A phenylalanine in a loop of the target offers a broad aromatic face, with prolines, a histidine and glutamates nearby. The target is large ribosomal subunit protein mL49 from Tuber, or possibly one domain of it, and the binder is a 116-residue nanobody. All structures and changes in binding described here are computed, not measured.

Target sequence: MLPTTNCYIVQRKIEPLPYFVHRTENNNFPVYQEYKAGGNKLQTRIRRVEGNLQFLRDQIESALRMEKGQVKISSLAGHVIVKGRRRDEIVRFLSDLGF

Starting nanobody: QVQLQESGGGLVQAGGSLRLSCVASGRSISSAMSVWFRQAPGKERKFVAAIYRSNSRYAESVKGRFTISRDNAKNTVHLQMNSLKPEDTAVYYCHSYYFRTPEQYWGKGTQVTVSS

Modelled complex:
């Protein structure tokens, strides 16, 4: 989520994003809420990420104010995995970036 | 060596249209993410639009007015700019990003000036 307040000193450099999130064939964001066996592990998976997944992870950690280790990467699969029930927040984040 | 050359900039009245082109040489753009950025005088460079494979991404300020497209046969990226406003005045830069190497390339820019 990018800051929207007029009071911010704006570091809204929109750098080239070194990644891309591909929508599904039905034009949906590829963001899925998951429940792990064992019951304690709600997580939200972003699929179809190509490029620098670490960059996206770092953006999400910052935007959602998450602690280190709460956002993980599966580089081979092209996934970013976010702890918790975060689907709506992540969809909004991607939509605000114009995906 | 990859080179990007923008064209199509110019002076236009508010409400008008321009079509920018970016011709790439040295490497195919079919496997690149192609991006347009713009930089107004005294301001930071800002994202405008990107196209990669069959997907496009747009800055909120240009959605519905600008369309990015690509012609792989001509190795060219286009930015169709409609309903232009004075705040669209900037130097527009073409950018190509190749994820697998990774490598990125920038054009020299083309000036767009929108008068009231």
């Amino acid at each position: 989520m990018l800051p929207t307040t007029n009071c911010y000193i704006v570091q809204r450099k929109i750098e080239p994003l070194p990644y891309f999130v591909h929508r599904t064939e039905n034009n949906n964001f590829p963001v899925y809420q998951e429940y792990k066996a064992g019951g304690n592990k709600l997580q939200t998976r972003i699929r179809r990420v190509e490029g620098n997944l670490q960059f996206l992870r770092d953006q999400i950690e910052s935007a959602l104010r998450m602690e280190k280790g709460q956002v993980k990467i599966s580089s081979l699969a092209g996934h970013v995995i976010v702890k918790g029930r975060r689907r709506d927040e992540i969809v909004r984040f991607l939509s605000d970036l114009g995906f | 060596q990859v080179q990007l050359q923008e064209s199509g900039g110019g002076l236009v009245q508010a409400g008008g249209s321009l079509r920018l082109s970016c011709v790439a040489s040295g490497r195919s753009i079919s496997s690149a993410m192609s991006v347009w950025f713009r930089q107004a005088p005294g301001k930071e460079r800002k994202f405008v639009a990107a196209i990669y494979r069959s997907n496009s991404r747009y800055a909120e300020s240009v959605k519905g007015r600008f369309t990015i497209s690509r012609d792989n046969a001509k190795n060219t990226v286009h930015l169709q700019m409609n309903s232009l406003k004075p705040e669209d005045t900037a130097v527009y830069y073409c950018h190509s990003y190749y994820f697998r190497t990774p490598e990125q390339y920038w054009g020299k820019g083309t000036q767009v000036t929108v008068s009231s």

Numbering runs sequentially along each chain, without an antibody numbering scheme. That phenylalanine is target F20, and binder M33 in CDR1 and Y52, N55 and R57 in CDR2 surround it. CDR3 and framework F37 meet the neighbouring stretch of target loop. Replacements are always in the binder, and each variant is built from and compared with the best design so far.

## Variant 1: position 52

If Y52→F is made, would you expect a stronger or weaker binder?

Result: Much stronger, by prediction. This CDR2 tyrosine lies against target F20, H22 and E50 and hydrogen-bonds to E50. Phenylalanine keeps those neighbours without the bond, and binder Y97 gains contact with target P16. The hydroxyl may not repay the cost of taking it out of water. This becomes the best design so far.

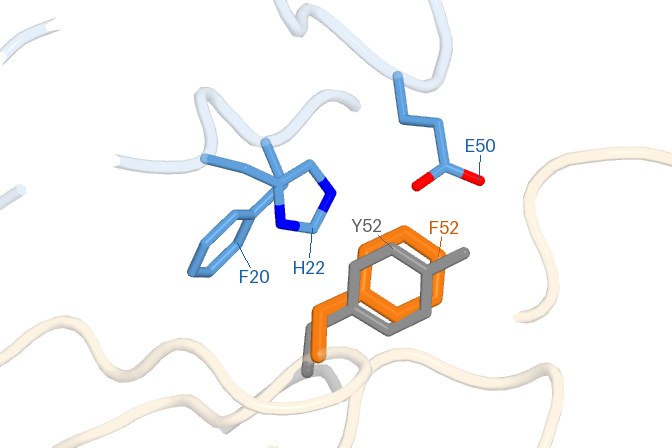
Y52→F beside target F20, H22 and E50, with the old side chain gray, the new one orange and target residues blue. Each close-up shows one of several predicted models, with close polar atoms joined by dashes; some don't hold up in repeat predictions, and the text doesn't count them.

## Variant 2: positions 56 and 97

How does S56→R/Y97→W affect complex formation?

Result: It is predicted to be strongly disfavoured. In CDR2, arginine only grazes target F20 and G98, as serine does. In CDR3, tryptophan keeps tyrosine's contacts with target P16 and P18 and adds L17, while binder N55 gains a hydrogen bond to the target R23 backbone. These gains do not explain the decline, and the pair is dropped.

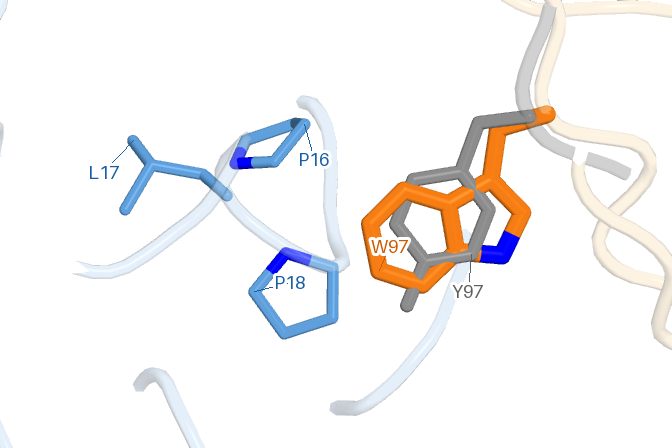
Y97→W with target P16, L17 and P18.

## Variant 3: position 58

What happens to binding with Y58→V?

Result: Predicted binding gets much weaker. This CDR2 position keeps its backbone-to-backbone hydrogen bond with target G98. However, target E15 loses its contact with binder framework F47 and its salt bridge with binder R57. The effect may be indirect, through a shift in how the binder sits. Y58 stays.

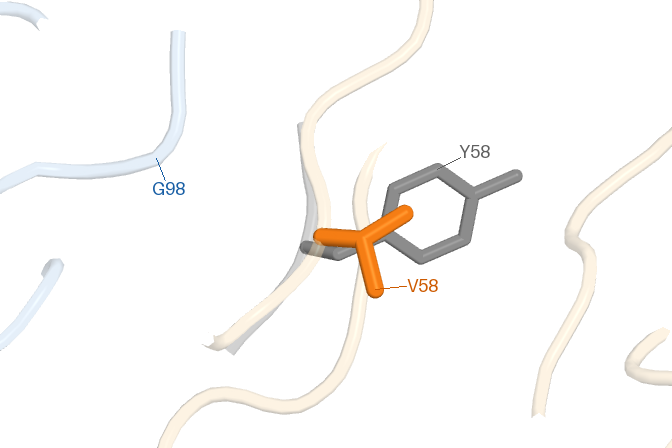
Y58→V next to target G98.

## Variant 4: position 104

What is the verdict on Q104→W?

Result: Highly detrimental in the prediction. The CDR3 glutamine only brushes target P16, whereas tryptophan rests against target P3. Binder Y97 loses target P16, and binder F99 loses target E50. The large ring seems to find a new partner at the expense of existing CDR3 contacts, and it is not kept.

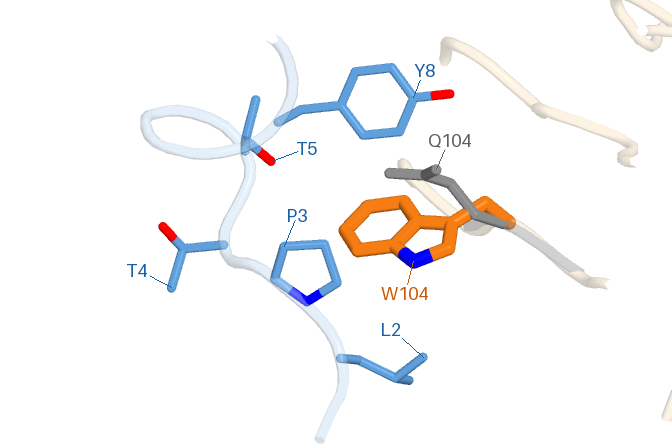
Q104→W near target L2, P3, T4, T5 and Y8, with the old binder laid onto the new pose.

## Variant 5: positions 53 and 56

Would R53→F/S56→I make a stronger or weaker binder?

Result: A much weaker one is predicted. In CDR2, R53 lies against target H22 and forms a salt bridge with E50. Uncharged phenylalanine cannot make that bridge and hardly reaches H22, while isoleucine stays marginal to target F20.

Binder N55 gains a hydrogen bond to the target R23 backbone and binder F99 reaches target F20, but binder F37, F47 and R57 all lose target E15. Lost charge pairing is a plausible cause, though the replacements cannot be judged separately. Neither is kept.

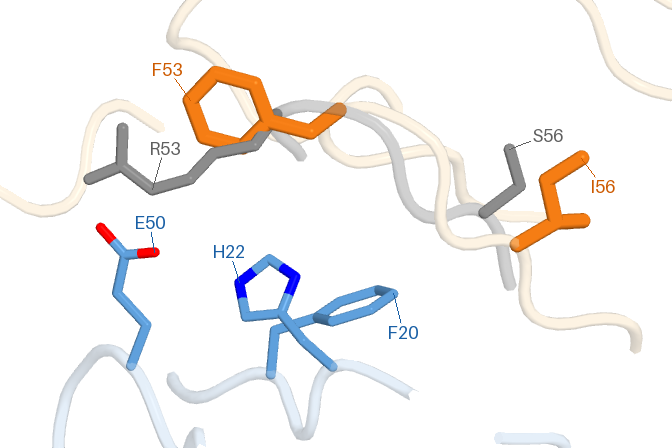
R53→F/S56→I with target F20, H22 and E50.

## Variant 6: positions 33 and 99

What do you predict for complex formation with M33→Y/F99→M?

Result: It is strongly disfavoured in the model, which finds no reliable pose. Beforehand, binder M33 touches target F20, and binder F99 in CDR3 covers target P18, Y19, E50 and G51. Tyrosine could crowd the first site, or flexible methionine could fill the second less well than a ring. Both are discarded.

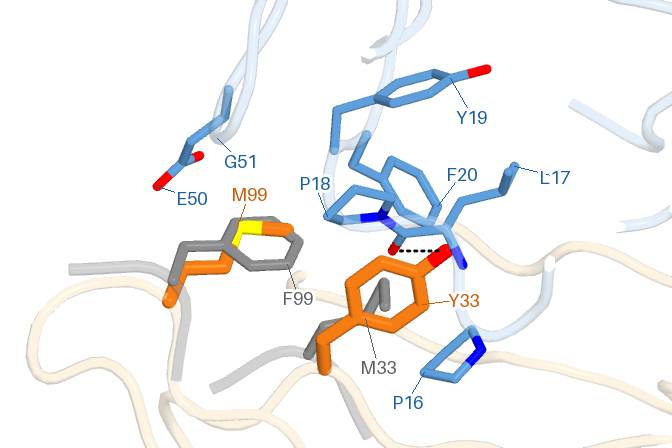
M33→Y/F99→M with target P16, L17, P18, Y19, F20, E50 and G51.

## Variant 7: position 57

What happens to binding if we go with R57→K?

Result: It is expected to weaken sharply, and the binder cannot be placed with confidence. R57 forms a salt bridge with target E15, hydrogen-bonds to the target L97 backbone and lies against target L17, F20, L97, G98 and F99. Lysine keeps the charge, so arginine's reach and flat, hydrogen-bonding guanidinium group probably matter too. R57 stays.

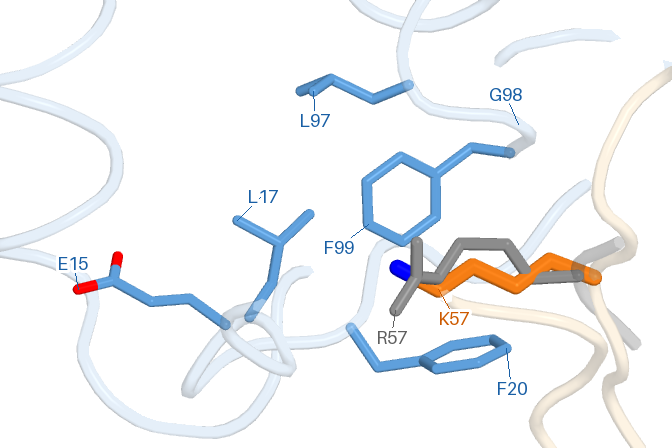
R57→K with target E15, L17, F20, L97, G98 and F99.

## Variant 8: positions 57 and 99

What is the verdict on R57→F/F99→Y?

Result: Predicted to be very detrimental, with no trustworthy pose. Phenylalanine might suit the nonpolar neighbours of R57, but it cannot supply the bridge to target E15 or the hydrogen bond to target L97. Tyrosine adds a hydroxyl to the ring that lies by target P18 and Y19. Either could contribute, and neither is retained.

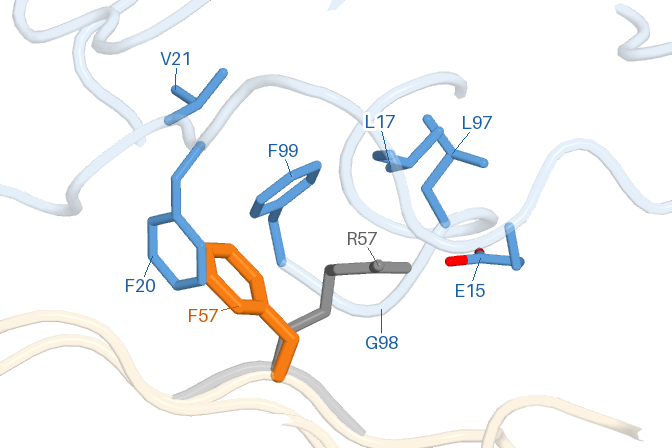
R57→F with target E15, L17, F20, V21, L97, G98 and F99, the variant laid onto the earlier design's pose.

## Variant 9: positions 97 and 99

With Y97→L/F99→K, would you call the binder stronger or weaker?

Result: Far weaker by prediction, and its placement is uncertain. The original CDR3 rings together cover target P16, P18, Y19, E50 and G51. Aromatic faces often stack well on proline, so removing both may cost more than lysine could recover near E50. The rings stay.

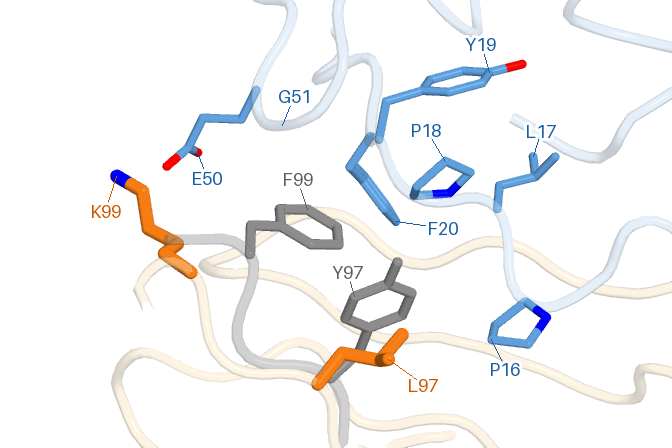
Y97→L/F99→K with target P16, L17, P18, Y19, F20, E50 and G51, the variant laid onto the earlier design's pose.

## Variant 10: positions 55 and 56

How does complex formation respond to N55→S/S56→T?

Result: It is predicted to be favoured. Like asparagine, serine 55 touches target F20 and H22 and hydrogen-bonds to H22. Threonine 56 remains at the fringe of target F20 and G98. The unchanged contacts do not explain the gain, though a compact serine may make its bond more easily. The pair joins the best design so far.

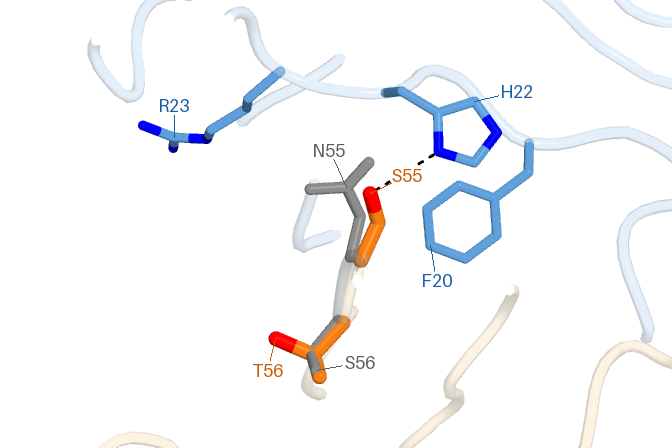
N55→S/S56→T with target F20, H22 and R23.

## Variant 11: positions 52 and 58

What does F52→L/Y58→T do to binding?

Result: Predicted binding improves. Leucine meets target F20, H22 and E50 as phenylalanine does, so an aromatic ring is not required here. Threonine keeps the backbone hydrogen bond with target G98, and binder R53 loses its contact with target H22.

Leucine may simply fit better, but neither replacement can take the credit alone. The contacts also leave open why threonine is accepted at 58 when similarly shaped valine fares badly. Both replacements are carried forward.

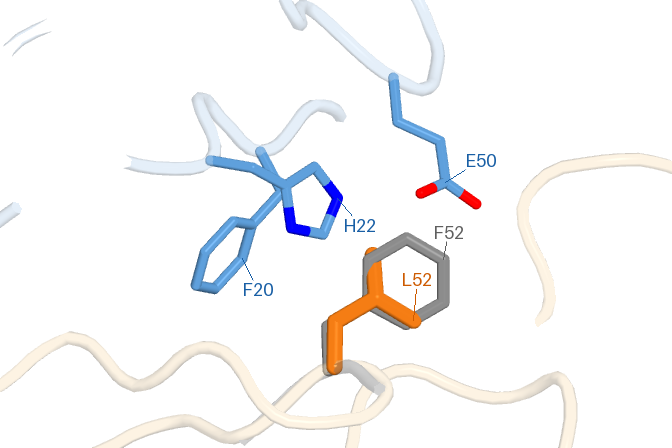
F52→L with target F20, H22 and E50.

## Variant 12: position 57

What is the verdict on R57→L?

Result: Detrimental, according to the model. Leucine still touches target F20 and F99, but gives up L17, G98, the E15 salt bridge and the hydrogen bond to L97. Binder T58 loses its bond to target G98, and binder F47 leaves target E15.

The framework makes new contacts: binder E44 with target I14, and F47 with target R12 and the K13 backbone. These apparently cannot replace arginine's network, so R57 stays.

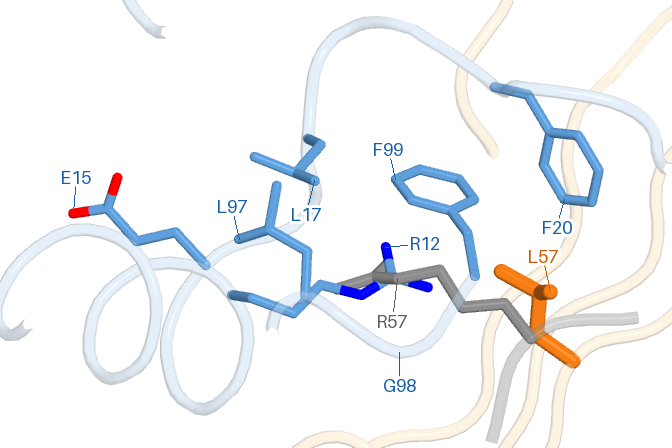
R57→L with target R12, E15, L17, F20, L97, G98 and F99.

## Variant 13: position 55

If S55→G is made, is the binder stronger or weaker?

Result: Much weaker in the prediction, with no dependable pose. Glycine removes the side chain that sits by target F20 and H22, including a hydroxyl able to bond to H22. It may also loosen CDR2. Serine is retained.

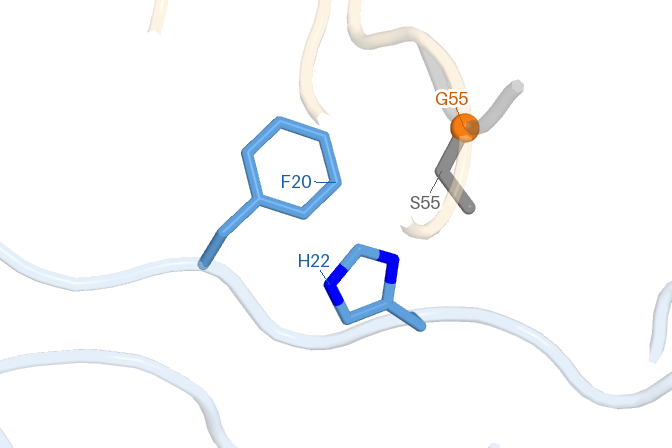
S55→G with target F20 and H22, the variant laid onto the earlier design's pose.

## Variant 14: positions 52 and 58

What outcome do you expect for complex formation with L52→F/T58→E?

Result: It is computed to be strongly disfavoured. Position 52 still meets target F20, H22 and E50, and 58 keeps its backbone bond to target G98. Binder F47 moves from target E15 to I14, R57 loses its E15 bridge, and binder F99 loses target E50. Binder R53 and W106 gain target H22 and P16, respectively.

Since F52 features in earlier leading designs, suspicion falls on the glutamate, whose charge might disturb the pairing with E15. This is not isolated, and both replacements are dropped.

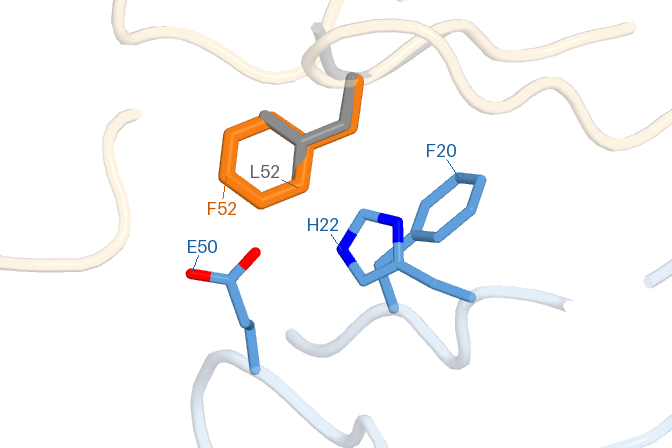
L52→F with target F20, H22 and E50, the old binder laid onto the new pose.

## Variant 15: positions 52 and 56

What happens to binding with L52→G/T56→P?

Result: It is predicted to fall steeply, and no convincing pose emerges. Glycine removes the side chain lying against target F20, H22 and E50. T56 scarcely meets target F20, but proline restricts the backbone and could reshape CDR2. Neither is adopted.

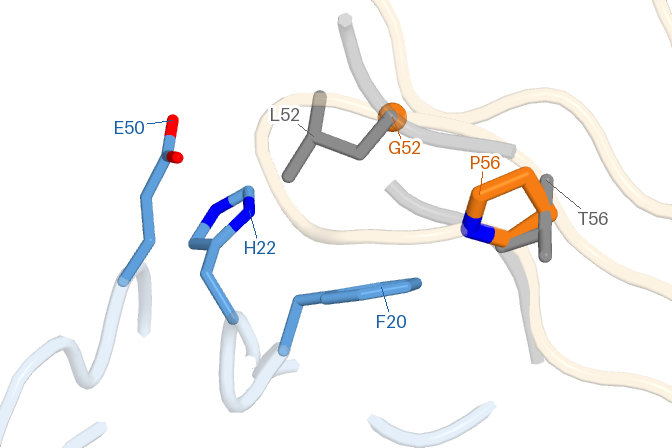
L52→G/T56→P with target F20, H22 and E50, the variant laid onto the earlier design's pose.

## Variant 16: positions 55 and 56

What is the verdict on S55→R/T56→S?

Result: Strongly detrimental by prediction, with the binding arrangement unresolved. Serine at the peripheral position 56 restores the starting residue. The likelier difficulty is fitting a long, charged arginine where S55 nestles against target F20 and H22. The pair is set aside.

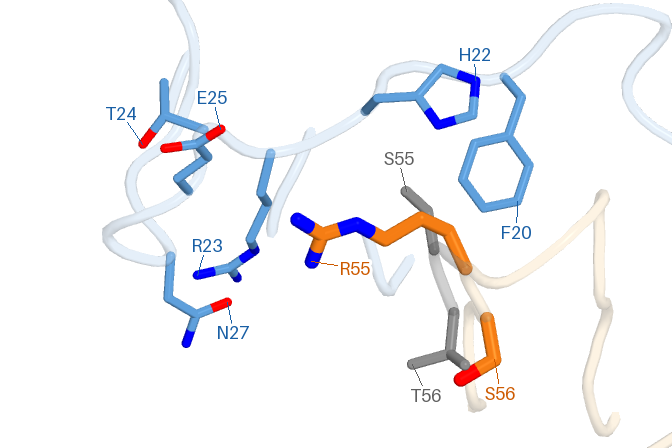
S55→R/T56→S with target F20, H22, R23, T24, E25 and N27.

## Variant 17: positions 52 and 58

Would L52→Y/T58→Y give a stronger or weaker binder?

Result: Weaker, the model predicts. Both starting tyrosines return, keeping the contacts with target F20, H22 and E50 and the backbone bond to G98. Binder F99 also gains target F20. The contacts do not account for the decline, although it agrees with variants 1 and 11. L52 and T58 stay.

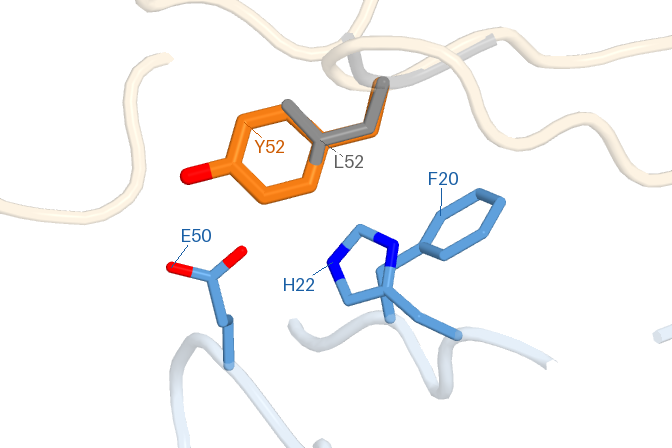
L52→Y with target F20, H22 and E50.

## Variant 18: positions 55 and 97

How does S55→T/Y97→F affect complex formation?

Result: It is predicted to be heavily disfavoured, and the pose is unreliable. Threonine adds a methyl group where serine meets target F20 and H22. Phenylalanine removes the hydroxyl from the ring lying on target P16 and P18. Crowding or a lost polar interaction is possible, but the cause is unresolved, and neither change is kept.

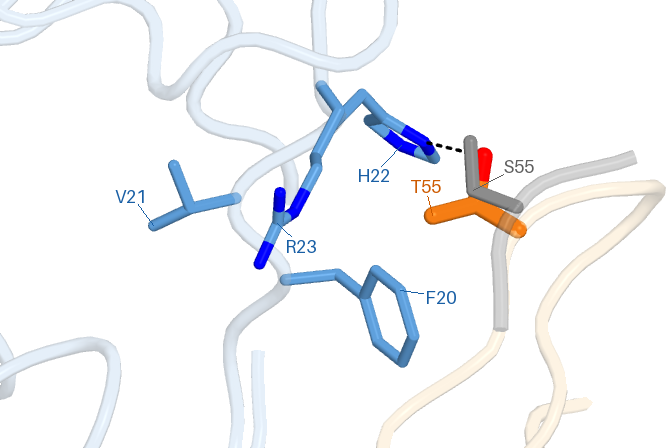
S55→T with target F20, V21, H22 and R23.

## Variant 19: positions 53 and 57

What happens to binding if we go with R53→F/R57→H?

Result: Predicted binding gets far weaker, with no credible placement. R53 pairs with target E50, and R57 with target E15. Phenylalanine has no charge, and histidine is shorter than arginine and usually neutral, so both bridges are probably forfeited. The arginines remain.

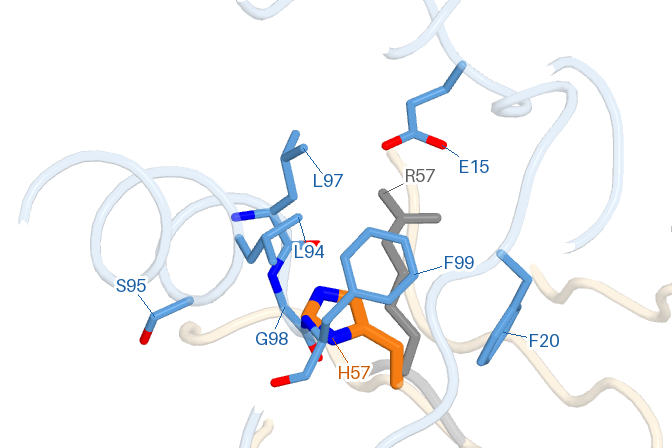
R57→H with target E15, F20, L94, S95, L97, G98 and F99, the variant laid onto the earlier design's pose.

## What this target wants

The best design overall is variant 11, which carries Y52→L/N55→S/S56→T/Y58→T relative to the start. It is predicted to bind much better than the starting nanobody, with a confidently modelled interface.

Final sequence: QVQLQESGGGLVQAGGSLRLSCVASGRSISSAMSVWFRQAPGKERKFVAAILRSSTRTAESVKGRFTISRDNAKNTVHLQMNSLKPEDTAVYYCHSYYFRTPEQYWGKGTQVTVSS

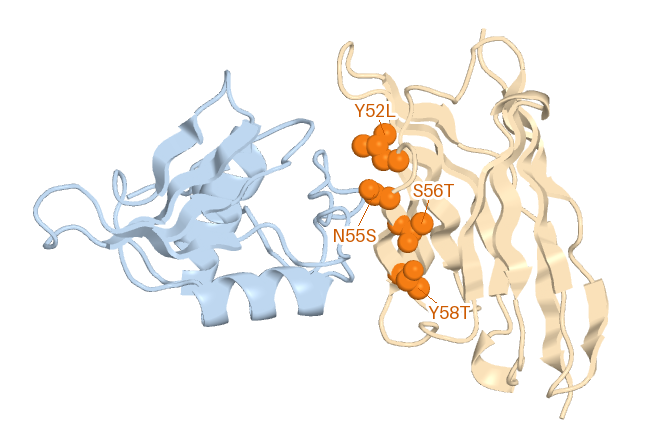
The whole final complex, with the target pale blue, the binder pale orange and side chains that differ from the start as orange spheres.

The predictions favor a close fit around target F20, supplied by binder M33, L52, S55 and R57. Position 52 does best with a hydrophobic side chain lacking a hydroxyl. Position 55 suits a small polar one that can hydrogen-bond to target H22.

They also favor arginines facing the target's glutamates, R53 at E50 and R57 at E15. The evidence is firmest at 57, where lysine and leucine each lower predicted binding on their own. Beside it, T58 bonds through its backbone to target G98, while T56 stays at the edge.

Along the target's E15 to Y19 stretch, the favored design keeps framework F37 and F47 and the CDR3 rings of H95, Y97 and F99. Support for the individual rings is less direct, because Y97 and F99 change only in pairs of replacements and the others are untested.

The predictions argue against glycine at 55, valine at 58, tryptophan at 104 and changes that pull the binder off target E15. New contacts elsewhere repeatedly accompany weaker predicted binding, so preserving this core matters more than enlarging the interface.